# Mutating a minibinder against a fasciclin protein

The target, Beta-Ig-H3/fasciclin from Truepera radiovictrix: MVGVEPTEPAFGTFSSALADEELADVRELLMQEGPYTVFVPGNAAFDAYFEARGITKEAFLASDEMPEIIRAHIALGKYNADTLLGNDTLTAENLNGDTLTISREGDDFYVNGVPVDGPVVEGTGNVKNGALHFLLGVIEP

The starting 88-residue minibinder: SMSEEEKKALKALLRSELDELRRIYERMKREGGPVPAEIILEFGMQAAKLHSLMKAGYKYMKNDEEYNEIVREAQELVKEALRYFLGQ

Predicted structure:
Amino acid sequence: MVGVEPTEPAFGTFSSALADEELADVRELLMQEGPYTVFVPGNAAFDAYFEARGITKEAFLASDEMPEIIRAHIALGKYNADTLLGNDTLTAENLNGDTLTISREGDDFYVNGVPVDGPVVEGTGNVKNGALHFLLGVIEP
Amino acid sequence: SMSEEEKKALKALLRSELDELRRIYERMKREGGPVPAEIILEFGMQAAKLHSLMKAGYKYMKNDEEYNEIVREAQELVKEALRYFLGQ
């Protein structure tokens, strides 16, 4: 019988971090009306971040820095495609109280210089209580 | 090493967690329009949990037909959910 090695799901690192007990307050907040915008780094984005810092995924997930990094990726307000495409530059406030600068180059968007994965077109990122976008890098506080 | 009873227990747990992942996906589809961000994130967290459990079992059950079926079903569900979410 051929064994099938389990494949890590898309955004598994972000999901594992968000599930941590230290972020229970964030999960509860996200269940409320919002609106909130969540910027989700992909697994490759986190792997590059880990390599650059010389740490493992496991060390990151157990670190004191992890909760602040996750909070940095969650912004107050709805920054969906309509909002993003209507502006050349925007600012948003994340859950750490820090400013995220959202800039564009055509249909390509950047959050504090971190590229949003894929072009932003009509319908991109639209969710019921806010917006959700994927990132090709990790926002660092 | 893992005993046959431990393998049976883990497969039962995996099916239970896969069933939960499927229930979250069905809730996602029932929204009809834009999916709530919380349900997308809930799906992601459950998928990561299921993956961790499947990974723990792989060394011991990679030749087990039922285990391999569970893994294929889980991965198909994750792909289907991703296509559904991105196709909105």

The site includes the target's N-terminal stretch, a helical surface around S15 and L18, strands carrying V38, L132 and F134, and a loop around K128. The binder meets it mainly through helices 2 and 3 and the neighbouring loops.

All structures and binding changes here are computational predictions, not observations. Each mutant is built on the best design so far, called the reference, and compared with it.

## The faces of helices 2 and 3

If G44→F, A48→D and Q75→N are tested together, the mutant should come out far behind the starting design. Originally, G44 and A48 graze the target around S15, and Q75 hydrogen-bonds to target T7. The mutant has no reliable modelled placement, so its contacts cannot tell us which mutation is responsible. The start remains the reference.

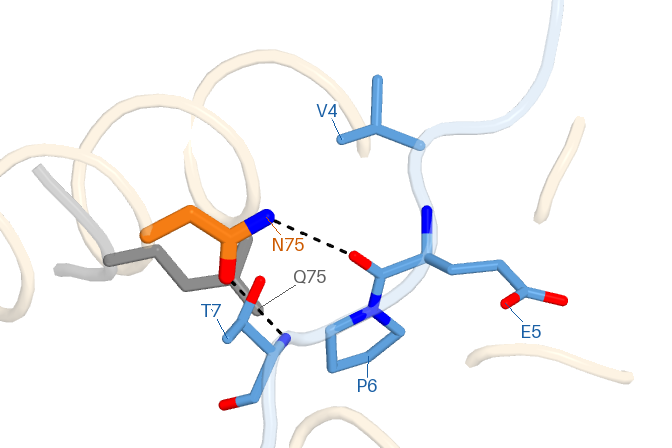
Q75→N near target V4, E5, P6 and T7, with the old side chain gray, the new one orange and target residues blue. Each close-up shows one of several predicted models, with close polar atoms joined by dashes; a bond that most other predictions lack is treated as absent in the text.

The model suggests that V35→N, A48→D and L86→R together raise affinity. N35 rests against target K128, where valine made a backbone hydrogen bond. D48 turns a glancing contact into packing on target G12 and a hydrogen bond to S16. R86 keeps leucine's contact with target F134 and adds a salt bridge to D117, as suits a long side chain with a charged tip. The credit cannot be divided from this mutant alone, which becomes the reference.

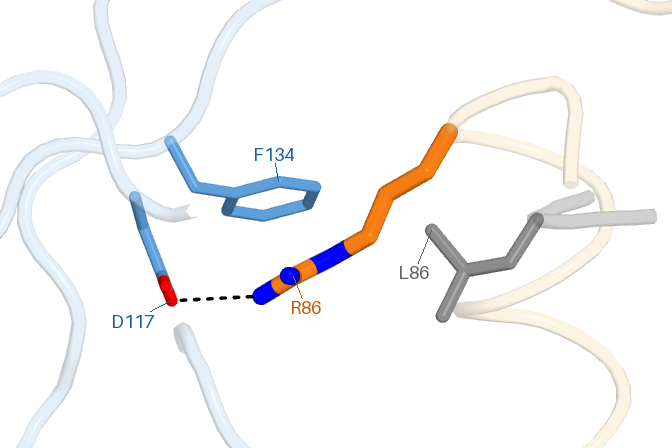
L86→R beside target D117 and F134.

My guess is that Y84→E leaves binding about unchanged. Neither side chain makes a lasting contact with the target, so the new charge has no evident partner. The reference stays.

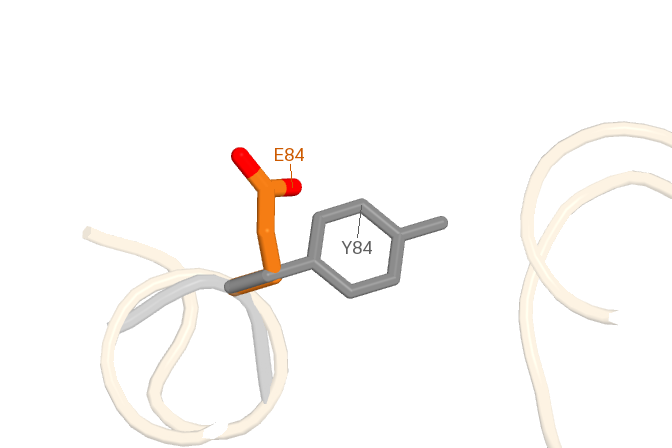
Y84→E, with no target residue close enough to be drawn.

After I39→Y, A47→F and M54→L, the binder is predicted to hold the target far more loosely than the reference does. Y39 adds target F134 to isoleucine's partners, F11 and L132, while positions 47 and 54 still meet target P9 and P6. However, hydrogen bonds to target K128 and T7 disappear. The larger rings may push the binder out of register, though no single mutation can be blamed. The set is dropped.

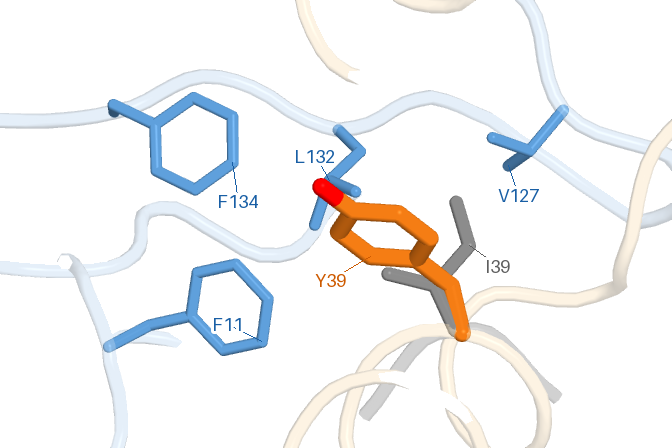
I39→Y among target F11, V127, L132 and F134.

If G33→S and G44→F are tested together, they should come out about level with the reference. F44 reaches target F11 and F134, where glycine only skimmed F11 and S15. S33 touches target K128 but loses glycine's backbone hydrogen bond to it, and binder E31 loses its own. Gains and losses may cancel, and neither mutation is kept.

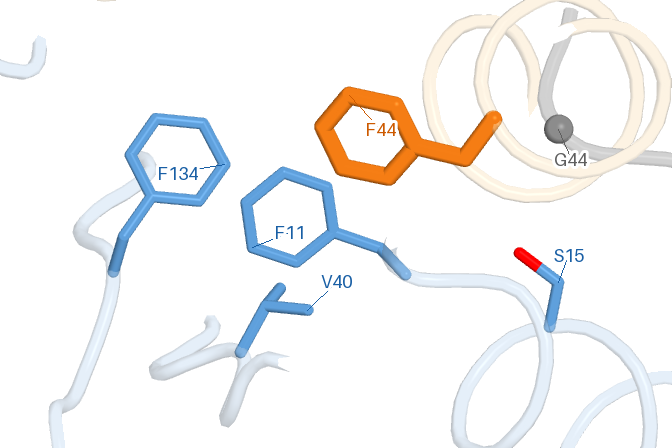
G44→F with target F11, S15, V40 and F134.

## The loop before helix 2 and the end of helix 3

The model suggests that G32→E, N35→Q and L82→Q lower affinity. E32, like glycine, only brushes target K128, and Q35 gives up asparagine's firmer contact there. Q82 loosens leucine's hold on target A10, F11 and F134, a nonpolar patch that probably suits an amide poorly. Binder R86 also loses its salt bridge. The reference is retained.

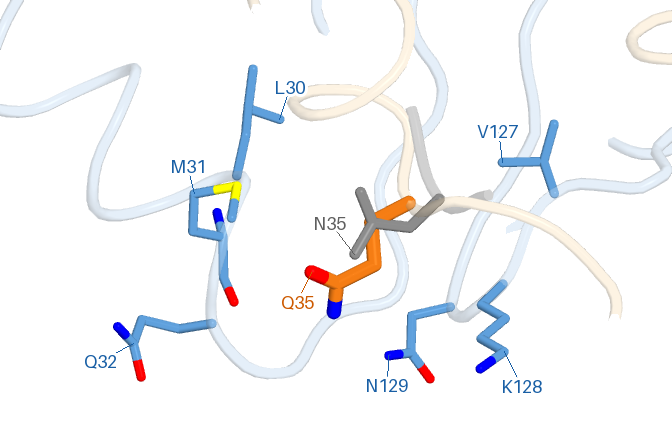
N35→Q near target L30, M31, Q32, V127, K128 and N129.

My guess is that R86→N weakens binding. Short, neutral asparagine forms no salt bridge with target D117 and hardly reaches F134. This single mutation suggests that arginine's length, charge or both matter here, and R86 stays.

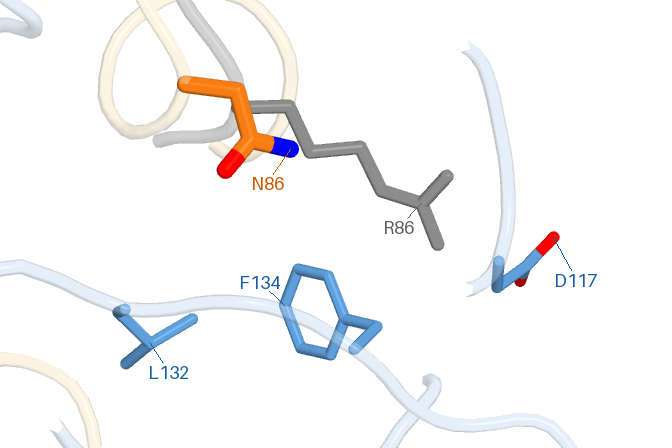
R86→N with target D117, L132 and F134.

## Along helix 2 and the target's N-terminal stretch

After A47→S, the binder is expected to hold the target about as tightly as the reference does. Alanine sits against target P9, whereas the slightly more polar serine only grazes it. That contact seems to contribute little, and the mutation is not kept.

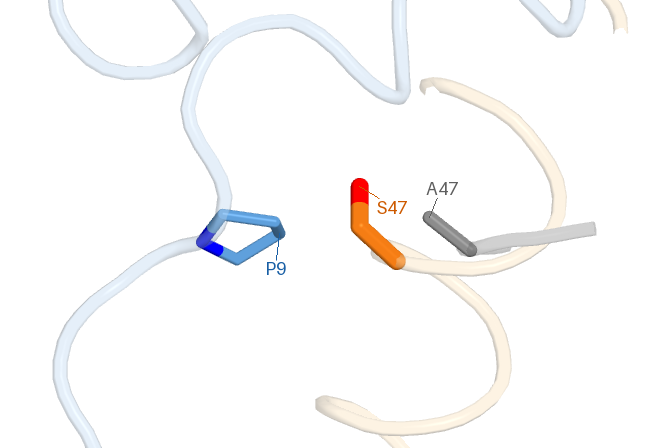
A47→S next to target P9.

If Y58→E, K62→F and N63→Q are tested, they should come out roughly even with the reference. Y58 lies along target V4, E5 and P6 and hydrogen-bonds to G3. Glutamate keeps only the P6 contact and brings a like charge near E5. F62 trades lysine's contacts with target V2 and G3 for M1, while position 63 stays marginal. Binder N68 and V71 pick up target V4, so this probably flexible tail may simply rearrange. The reference stands.

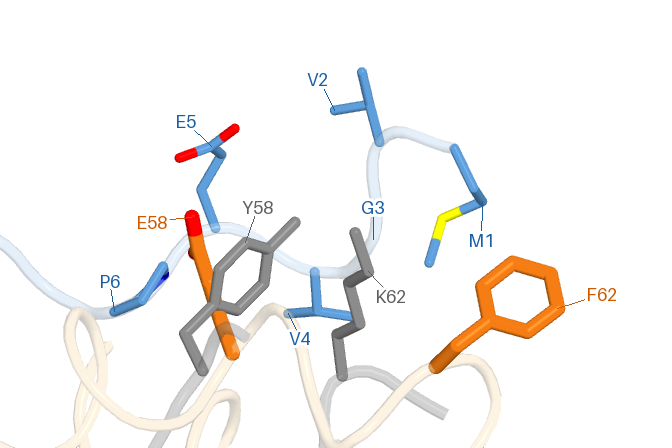
Y58→E and K62→F along target M1 through P6.

The model suggests that I39→V with N63→L leaves affinity about where it was. The smaller V39 keeps target L132 but loses F11, while L63 settles against target V2, which asparagine scarcely reached. One small hydrophobic contact may replace another. Neither mutation is carried forward.

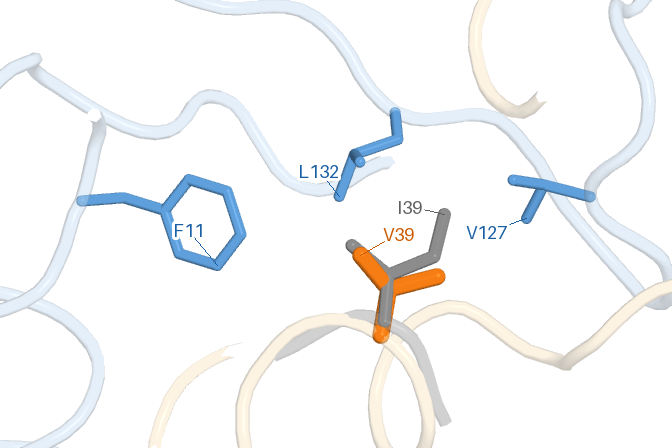
I39→V beside target F11, V127 and L132.

My guess is that F43→L with H51→L weakens binding. Position 43 loses a faint contact with target F11. H51 runs along target P6 through P9 and hydrogen-bonds to the T7 backbone, but leucine has no polar group to offer and keeps only P6. Contacts with target K128 also go. Losing the histidine is a plausible cause, though it is not isolated, and the pair is rejected.

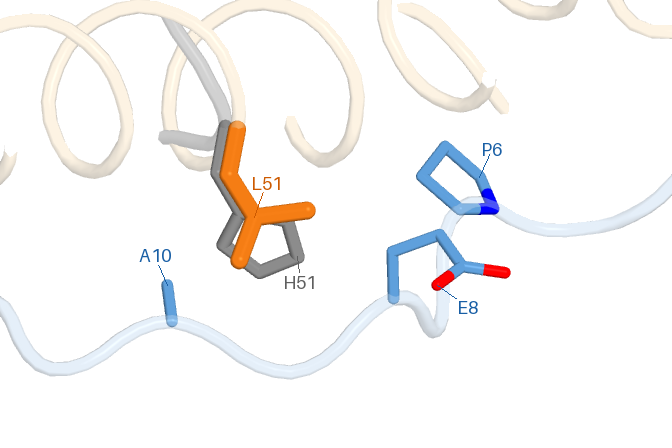
H51→L near target P6, E8 and A10, with the old binder laid onto the new pose.

After G44→S, K55→Q and R86→H, the binder is predicted to grip more loosely than the reference. S44 improves on glycine's light touch, meeting target F11 and hydrogen-bonding to S15. Position 55 remains barely in reach of target P6. H86 keeps target F134 but loses the D117 salt bridge, a loss shared with R86→N that may outweigh what serine adds. The reference is unchanged.

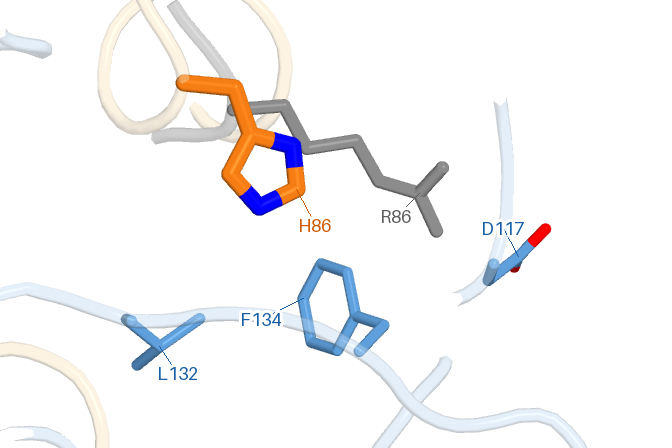
R86→H with target D117, L132 and F134.

If G32→Y, A37→M and M54→V are tested, they should come out behind the reference. Y32 finds no steady partner where glycine skimmed target K128, and M37 adds target R27 to alanine's contact with L30. V54 loses methionine's contact with target P6, and neighbouring links to the target's tail vanish too. Valine's short reach and modest helix preference may contribute. All three are discarded.

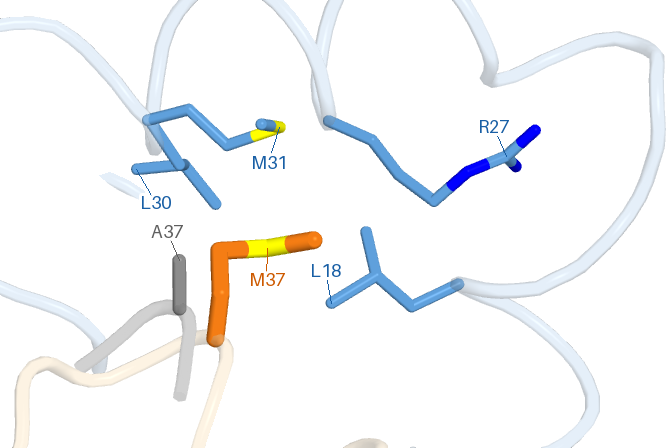
A37→M near target L18, R27, L30 and M31.

## The first turns of helix 2 and their neighbours

The model suggests that reverting N35→V lowers affinity. Valine regains its backbone hydrogen bond with target K128, and binder P34 and P36 lean against that lysine. In exchange, binder E31, G33 and P34 lose their backbone hydrogen bonds to it. Asparagine, common just ahead of helices, may hold the loop in a better shape. N35 stays, now with support of its own.

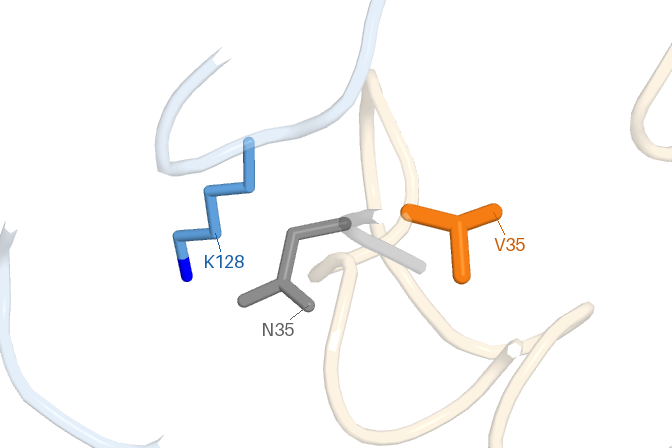
N35→V beside target K128, with the old binder laid onto the new pose.

My guess is that F43→P greatly weakens binding. F43 scarcely touches target F11, so losing that contact explains little. Proline lacks the backbone NH that a helix needs and probably distorts helix 2, which fits binder I39 and M45 losing target F11 and A19. The mutation is dropped.

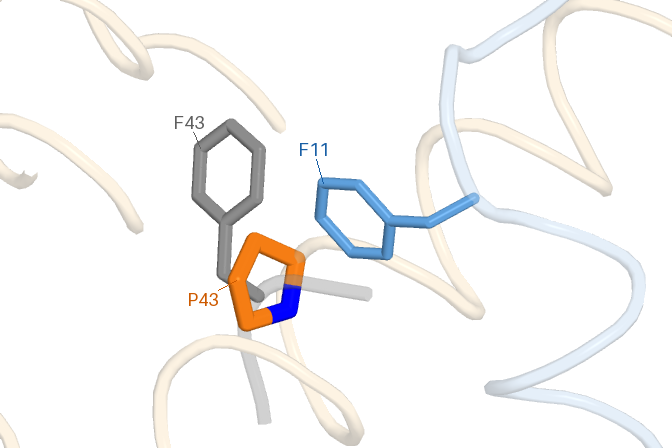
F43→P near target F11.

After I39→E and K55→E, the binder is expected to hold on far more loosely than the reference. E39 keeps target L132 but loses F11, and binder I40 loses its backbone hydrogen bond to target S15. Valine also lost F11 with no net penalty in its mutant, so a charge in this nonpolar spot is a likelier problem. E55, like lysine, only brushes target P6, but could be repelled by the acidic tail. Neither is kept.

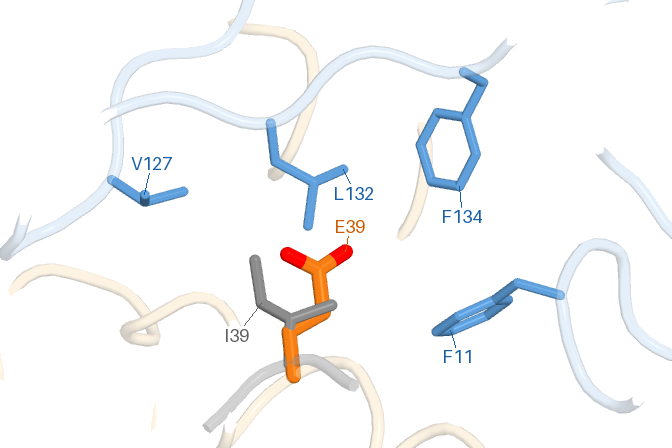
I39→E among target F11, V127, L132 and F134.

If P36→L and L82→M are tested together, they should come out ahead of the reference. Proline meets target V38 and V127. Leucine keeps these, extends to target L30, Y36, N129 and L132, and makes a backbone hydrogen bond to N129. M82 retains its predecessor's partners, target A10, F11 and F134. Better filling of the hydrophobic pocket by L36 is an appealing explanation, though the mutations are not separated. This mutant becomes the reference.

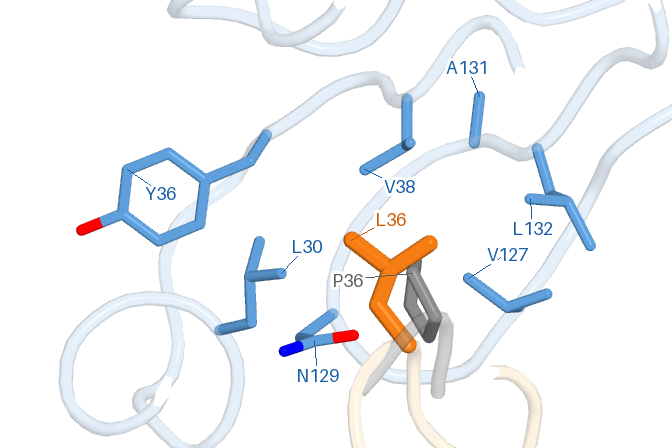
P36→L among target L30, Y36, V38, V127, N129, A131 and L132.

The model suggests that G44→F on its own raises affinity. Where glycine skims target F11 and S15, the ring nestles against F11, V40, L132 and F134, apparently filling a hydrophobic gap. The same mutation appeared in a far weaker mutant and a neutral one, with different companions and backgrounds, so a group's result need not describe each member. F44 is kept.

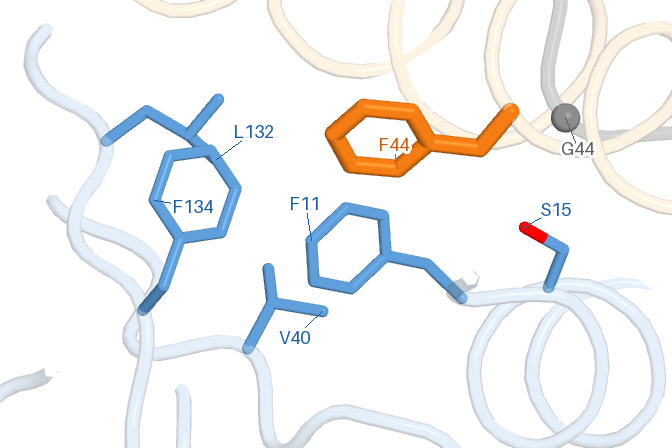
G44→F with target F11, S15, V40, L132 and F134.

## The whole interface

The best design carries V35→N, P36→L, G44→F, A48→D, L82→M and L86→R. It is predicted to bind far better than the start, with a confidently modelled interface.

Its sequence: SMSEEEKKALKALLRSELDELRRIYERMKREGGPNLAEIILEFFMQADKLHSLMKAGYKYMKNDEEYNEIVREAQELVKEAMRYFRGQ

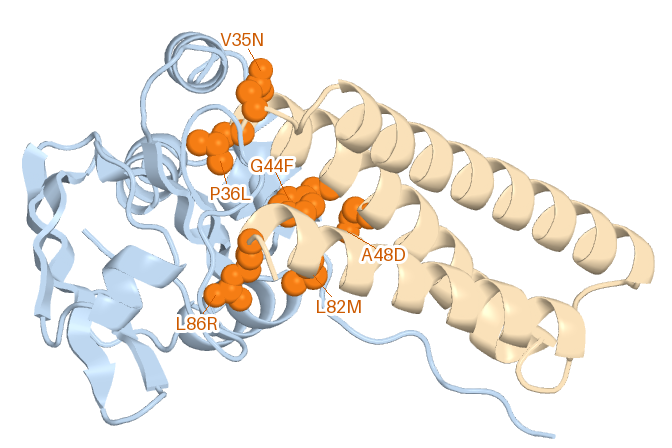
The final complex, with the target pale blue, the binder pale orange and side chains that differ from the start as orange spheres.

The predictions favor a hydrophobic centre. Binder L36 fills the pocket around target L30, V38 and V127, while F44 and M82 cover target F11 and F134. Binder I39 meets target V127 and L132, and binder I40 and L41 lie against target L18. These positions appear to want nonpolar side chains, with an aromatic ring at 44 and a moderately sized aliphatic group at 39.

Around that centre, the predictions favor particular polar residues. Asparagine at 35 beats valine, perhaps by shaping the loop that meets target K128. In the final model, binder D48 hydrogen-bonds to target G12 and N43, and H51 to the backbone of target T7. Arginine at 86 is preferred to asparagine, although it ends up hydrogen-bonded to target H133 and resting on F134, without the earlier D117 salt bridge.

Proline in the middle of helix 2 and asparagine at 86 are each disfavored on their own. Grouped mutations also argue, less directly, against charge or tyrosine at 39, a polar residue at 82, and removing H51. Serine at 47, glutamate at 84 and the changes tried at 58, 62 and 63 make little net difference to predicted binding.